Q: The target is methane monooxygenase regulatory protein B from Methylosinus trichosporium: SSAHNAYNAGIMQKTGKAFADEFFAEENQVVHESNAVVLVLMKSDEIDAIIEDIVLKGGKAKNPSIVVEDKAGFWWIKADGAIEIDAAEAGELLGKPFSVYDLLINVSSTVGRAYTLGTKFTITSELMGLDRALTDI

The starting binder is a nanobody: EVQLVESGGGVVQPGRSLRLSCAASGFTFSDYMMSWVRQAPGKGLEWIGDINTYGTTYYNPSLKSLVTISRDDSTNTLYLQMNSLRAEDTAIYYCAKSLGPNIPIIDLWGKGTLVTVSS

This is the structural model for those sequences.
């Protein structure tokens, strides 16, 4: 909705200047050997549950490099390659409707290229290497 | 309904140029950063470049000399100019919309237009 989008824009603008500068830099982006990405989420009962059961279980099984750090009201999710969170899975965990935009209102900052595709939110270090077909949305 | 519709794809010979268009509807086009992304057969998505609401462009370094992105906010149209096309440029080319002017998160994708570079 418009209110939801305005909230996200406000939060992303407060914490997202580094995102915009890095994303839209005219200099060539340096390819890092580690391919590190970062997703910072504000804590809440819902986000805490997603961290515990989706990120640290399913996510880490798919990407063992995932590390989650507890930093004063925020979860810092770090990984090599990509971080993926499926809002449909979150809805099942939480027992209520949960869209990708419900996740996005809690995003404080990202390092990497971020996108949604269907119910999934992804951050990736790659300019290439995404495996999903766009026909799935 | 929010829609992005790409056009201008087709079969072209190597060395030729091609201009793709993306018609946007259902949202205020001038408020959004826009992107071009492609997917070659058997490969993942590859970002081509982005254009912000002020017209500033950012390109994949490997493609920077071969492509130009522009936008026309009066016609709600995004453009991709590709030059000196090679067989490896064969791909489905997608137009994509960000959440907002300073939010580098893509939330909407077009259906794509196929470009085949073949002798």
């Amino acid at each position: 909705s418009s209110a939801h989008n305005a909230y996200n824009a406000g939060i992303m603008q407060k914490t997202g200047k580094a995102f915009a500068d890095e994303f839209f830099a005219e200099e060539n982006q340096v390819v890092h050997e580690s391919n590190a990405v970062v997703l910072v989420l504000m804590k809440s009962d819902e986000i805490d549950a997603i961290i515990e059961d989706i990120v640290l279980k399913g996510g880490k099984a798919k990407n063992p490099s995932i590390v989650v750090e507890d930093k004063a009201g925020f979860w810092w999710i770090k990984a090599d390659g990509a971080i993926e969170i499926d809002a449909a899975e979150a809805g099942e965990l939480l027992g209520k409707p949960f869209s990708v935009y419900d996740l996005l209102i809690n995003v404080s900052s990202t390092v990497g290229r971020a996108y949604t595709l269907g119910t999934k939110f992804t951050i990736t270090s790659e300019l290439m290497g995404l495996d999903r077909a766009l026909t799935d949305i | 309904e929010v829609q992005l519709v790409e056009s201008g794809g087709g079969v072209v010979q190597p060395g030729r140029s091609l201009r793709l268009s993306c018609a946007a509807s259902g949202f205020t086009f001038s408020d959004y950063m826009m992107s071009w992304v492609r997917q070659a057969p058997g490969k993942g998505l590859e970002w081509i470049g982005d254009i912000n609401t002020y017209g500033t462009t950012y390109y994949n370094p490997s493609l920077k000399s071969l492509v130009t992105i522009s936008r026309d906010d009066s016609t709600n149209t995004l453009y991709l100019q590709m030059n000196s096309l090679r067989a490896e440029d064969t791909a489905i080319y997608y137009c994509a919309k960000s959440l907002g002017p300073n939010i580098p998160i893509i939330d909407l994708w077009g259906k794509g237009t196929l470009v085949t570079v073949s002798s």

How does it sit on the target?

A: All structures and binding outcomes here are computed, not measured. Numbering runs sequentially along each chain, without an antibody scheme.

In the binder's CDR3 loop, I106 pairs backbones with target A114 and T116, I105 rests among target L104, A114, Y115 and F121, and D107 hydrogen-bonds to target Y101. In CDR2, D50 forms a salt bridge with target R113. Framework residues L45, W47, Y94 and W109 cover a hydrophobic patch including target L127, L130 and L134.

Q: Binder M33, in CDR1, has no steady contact. With M33I, is binding tightened or loosened?

A: Seemingly neither, as predicted, so methionine stays. The pose shifts and isoleucine meets target N5, a contact that apparently adds little.

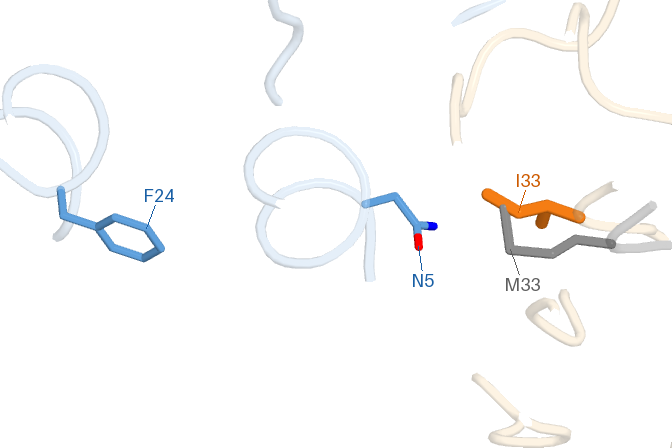
M33I with target N5 and F24, showing the old side chain in gray, the new in orange and target residues in blue. In every panel, a dashed line is a polar contact in that particular model; a bond that most other predictions lack is treated as absent in the text.

Q: Neither Y54 in CDR2 nor S98 in CDR3 touches the target steadily. Say whether Y54D with S98D raises binding.

A: It does, by a large predicted margin, and both edits carry forward. The binder resettles, with its D98 forming a salt bridge to target R113 and its I103 reaching target V107 and S108. Binder D54 has no steady partner. A second carboxylate beside the arginine is a plausible explanation, but neither edit is tested alone.

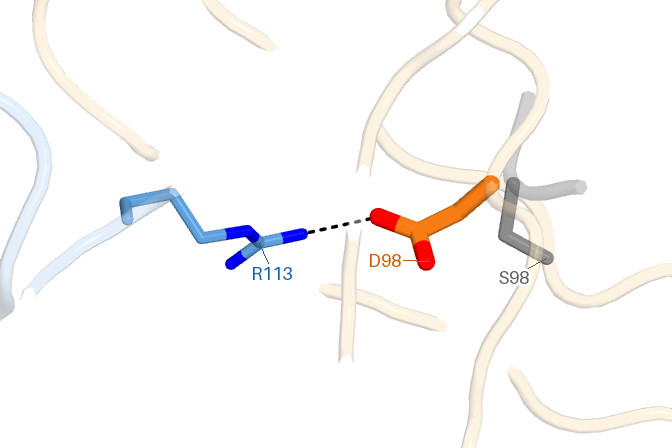
S98D with target R113.

Q: P104 in CDR3 now only brushes target R113 and A114. How does P104S compare with the best design so far?

A: It is predicted to underperform. Serine hydrogen-bonds to target R113, but the pose shifts and binder W47 loses that arginine. Proline's ring restricts the backbone and may hold the loop in a useful shape.

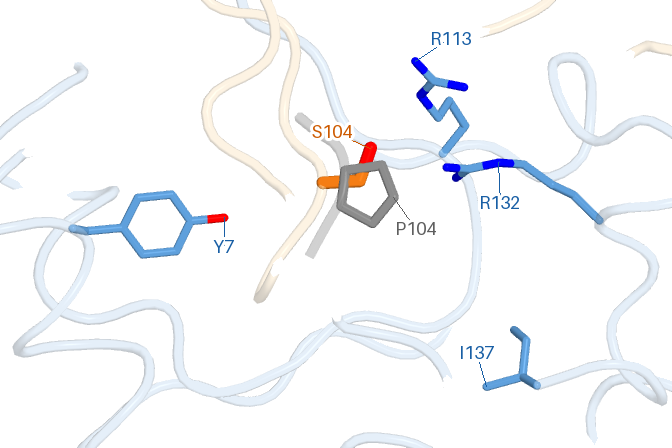
P104S with target Y7, R113, R132 and I137.

Q: Y58 in CDR2 grazes target R132 and D136, and G100 in CDR3 grazes target Q13. Do Y58D and G100F together tighten or loosen binding?

A: They loosen it greatly, by the look of the prediction. The aspartate forms a salt bridge with target R113, while the phenylalanine hardly reaches target L104. In the altered pose, binder I103 leaves target V107 and S108. That rearrangement may outweigh the new bridge, though the blame cannot be divided between the edits.

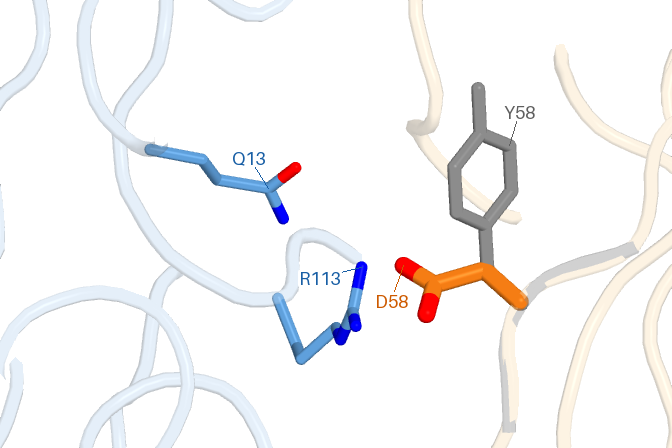
Y58D with target Q13 and R113, the old binder laid onto the new pose.

Q: I103 in CDR3 lies against target V107, S108 and T110. Does I103P raise binding?

A: It doesn't; predicted binding is flat, and isoleucine stays. Proline keeps target T110, meets target M12 and makes a backbone hydrogen bond to target Y7, perhaps an even trade.

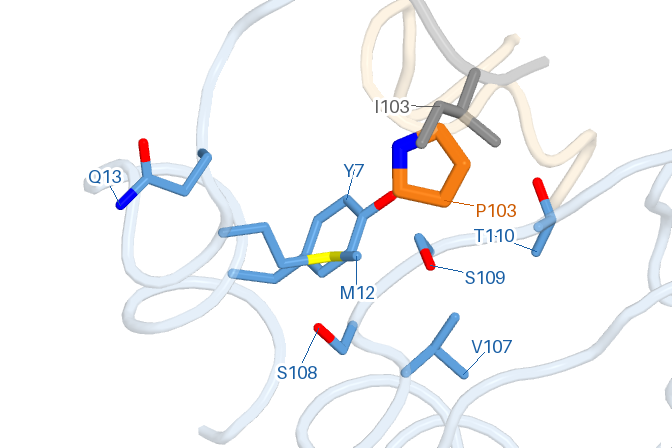
I103P with target Y7, M12, V107, S108 and T110.

Q: Binder D50 pairs with target R113, while binder Y58 skims target R132 and D136. Evaluate D50Y with Y58I against the best design so far.

A: This design is expected to underperform. The new tyrosine contacts target A20 and F24, and the isoleucine target K17, D21 and F24. The added packing may not repay the lost salt bridge, but the two edits' effects are not separated.

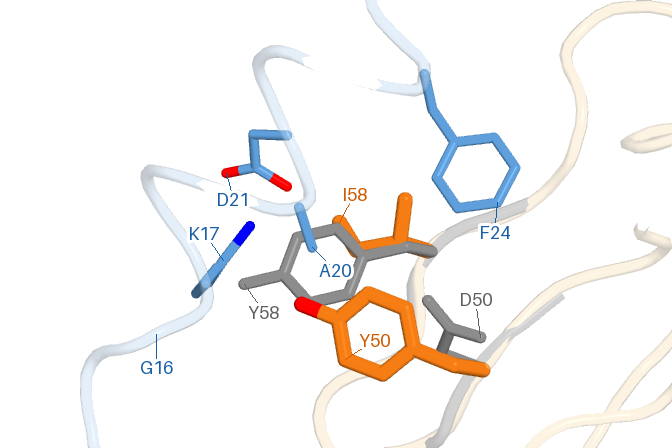
Y58I and D50Y with target K17, A20, D21 and F24, the old binder laid onto the new pose.

Q: With Y58D alone, replacing that light touch on target R132 and D136, is binding tightened or loosened?

A: Probably loosened, according to the prediction. Aspartate finds no steady partner, and binder N102 loses target Q13 as the pose moves. A negative charge may be unwelcome near target D136, or the ring's bulk may be missed.

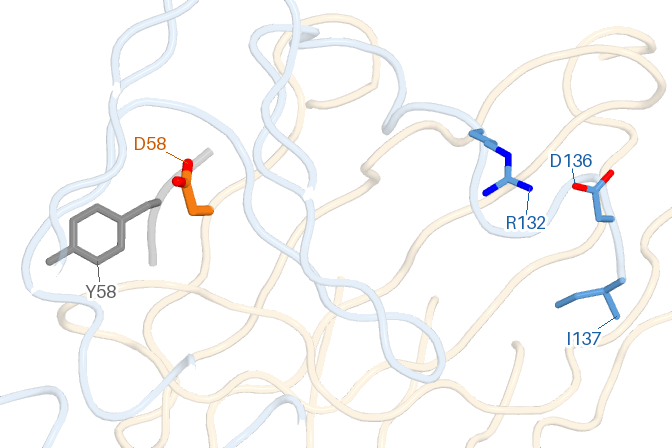
Y58D with target R132, D136 and I137.

Q: N52 in CDR2 has no lasting contact. Say whether N52I raises binding.

A: It does in the prediction, and N52I joins the best design so far. Isoleucine rests against target K17, whose long hydrocarbon stem can suit a nonpolar neighbor. The pose also shifts, bringing binder W47 onto target F24 and binder Y58 onto target A20 and D21. The gain may come from a better fit along this whole helix.

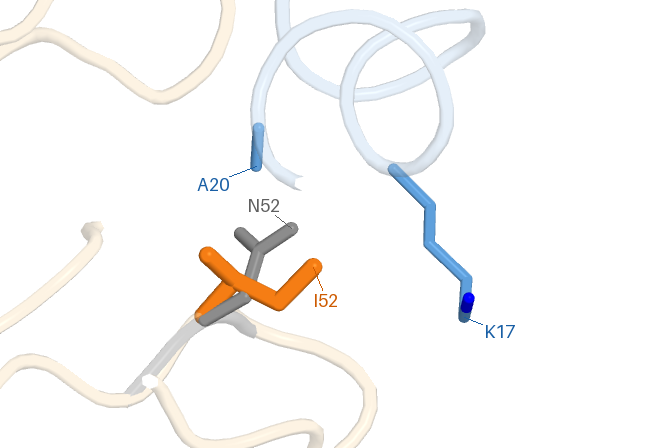
N52I with target K17 and A20, the old binder laid onto the new pose.

Q: N102 in CDR3 now lies against target F19. How does N102V compare with the best design so far?

A: It is predicted to roughly match it and is not kept. Valine touches the same ring. Binder D31 and Y32 gain target Q13 while binder I103 loses target T110, with no evident net benefit.

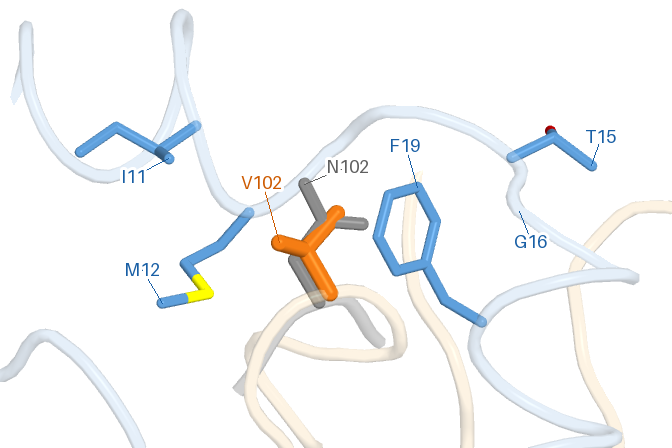
N102V with target M12, G16 and F19.

Q: Binder Y58 now lies across target A20, D21 and F24, hydrogen-bonding to the aspartate. Does Y58N tighten or loosen binding?

A: It loosens it, as modelled. Asparagine touches target K14 instead, and in the shifted pose binder W47 loses target F24 and L127. Tyrosine offers both a broad ring and a far-reaching hydroxyl, which a short polar side chain likely cannot replace.

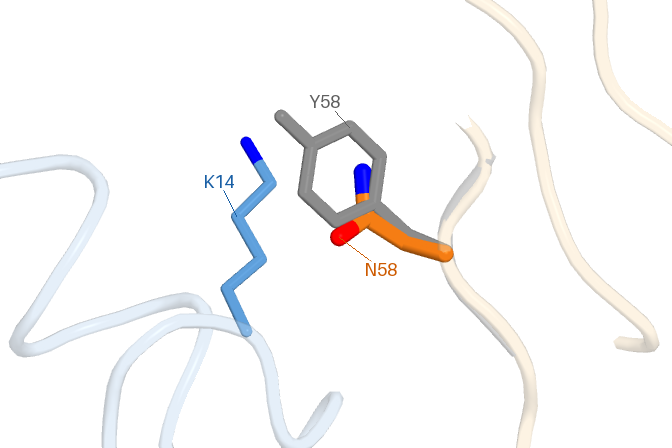
Y58N with target K14, the old binder laid onto the new pose.

Q: Binder D54 only just reaches target K17. Does D54Q raise binding?

A: It doesn't; computed binding is about level, so aspartate stays. Glutamine hydrogen-bonds to the backbone of target M12, but binder I52 slips off target K17. This suggests that a negative charge is not essential here.

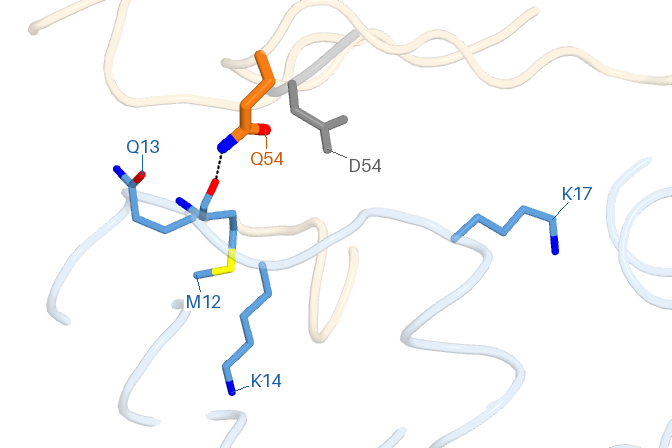
D54Q with target M12, Q13, K14 and K17.

Q: Binder P104 now sits against target F23. Evaluate P104D against the best design so far.

A: It is predicted to fall far short. Aspartate leaves the ring, forms a salt bridge with target R113 and hydrogen-bonds to the backbone of target A114 and L130. It also lands near the like charge of target D131, and binder I103 loses target V107 and T110. Repulsion may compound the loss of proline's rigidity.

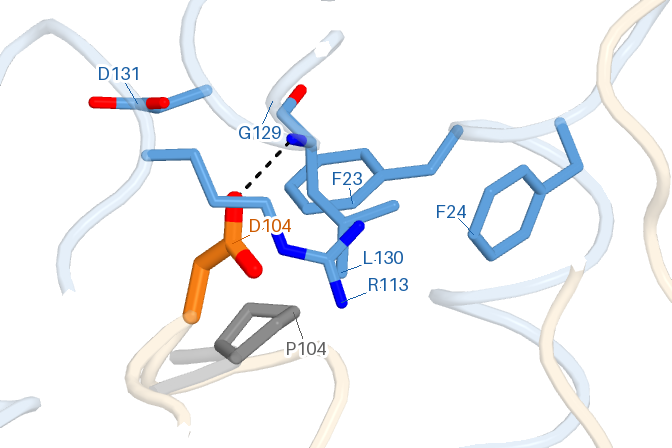
P104D with target F23, R113, L130 and D131.

Q: Binder Y58 contacts target A20, D21 and F24, while binder I106 touches target Y115 and pairs backbones with target A114 and T116. With Y58D and I106R, is binding tightened or loosened?

A: Greatly loosened, the prediction indicates. No reliable pose emerges, so contacts cannot explain it. Y58D alone already looks unfavorable in an earlier design, and an arginine near target R113 might add repulsion, but that is conjecture.

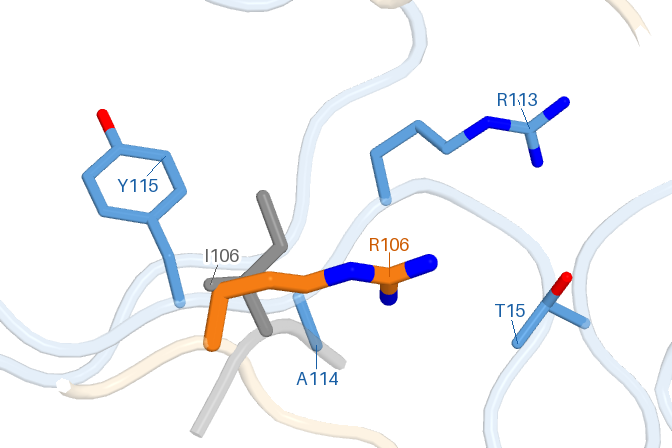
I106R with target T15, R113, A114 and Y115.

Q: Binder P104 touches target F23, and binder I105 nestles among target L104, A114 and F121. Say whether P104F with I105L raises binding.

A: It doesn't; it lowers predicted binding sharply. Phenylalanine spreads over target F19, A20, F23, F24 and R113, and leucine keeps isoleucine's partners, but the pose moves and binder N102 loses target F19. A distorted loop would fit the other replacements of this proline, although I105L may contribute.

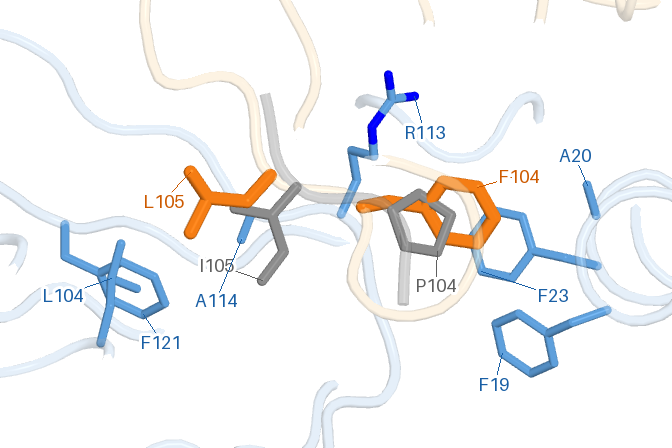
P104F and I105L with target F19, F23, L104, A114 and F121.

Q: Binder N102 rests against target F19. How does N102M compare with the best design so far?

A: It is predicted to outperform it, and the edit is kept. Methionine meets the same ring with no notable change of pose. Its long, flexible, nonpolar chain may fit better than asparagine or the short, branched valine, though the contacts alone do not explain the difference.

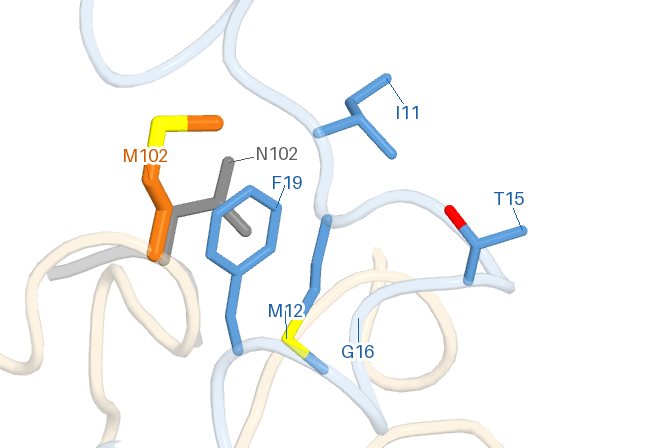
N102M with target M12, G16 and F19.

Q: Which design is best overall?

A: The one carrying N52I, Y54D, S98D and N102M, which has a confidently modelled interface and far better predicted binding than the start: EVQLVESGGGVVQPGRSLRLSCAASGFTFSDYMMSWVRQAPGKGLEWIGDIITDGTTYYNPSLKSLVTISRDDSTNTLYLQMNSLRAEDTAIYYCAKDLGPMIPIIDLWGKGTLVTVSS

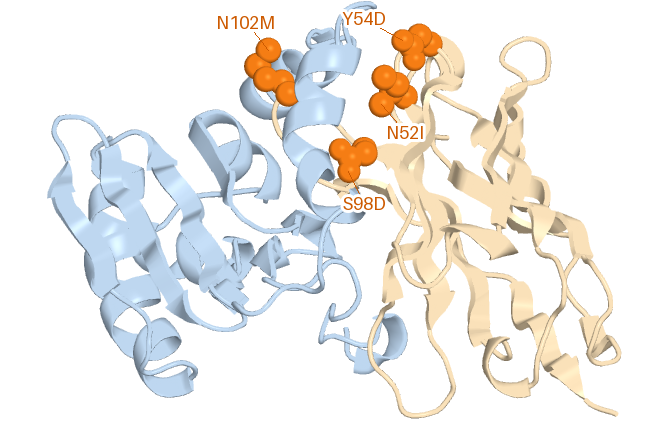
The whole final complex, with the target pale blue, the binder pale orange and side chains that differ from the start as orange spheres.

Q: What does this target want from a binder?

A: The predictions favor acidic side chains at binder positions 50 and 98, both paired with target R113. Along the target helix from K17 to F24, they favor nonpolar and aromatic partners: binder I52, Y58 and M102. In CDR3 they favor proline at 104, with I105 in its hydrophobic pocket, I106 paired with the target strand and D107 bonded to target Y101. Framework L45, W47, Y94 and W109 supply hydrophobic cover for the target's leucines. Binder positions 33, 54 and 103 tolerate the alternatives tried.

They disfavor replacing binder P104 or putting a short polar residue at binder position 58. Designs that give up binder D50 or I106 also fare worse, though each carries a second edit. An extra salt bridge to target R113 is not enough by itself: designs offering one from binder position 58 or 104 shift the pose and are predicted to bind far more weakly.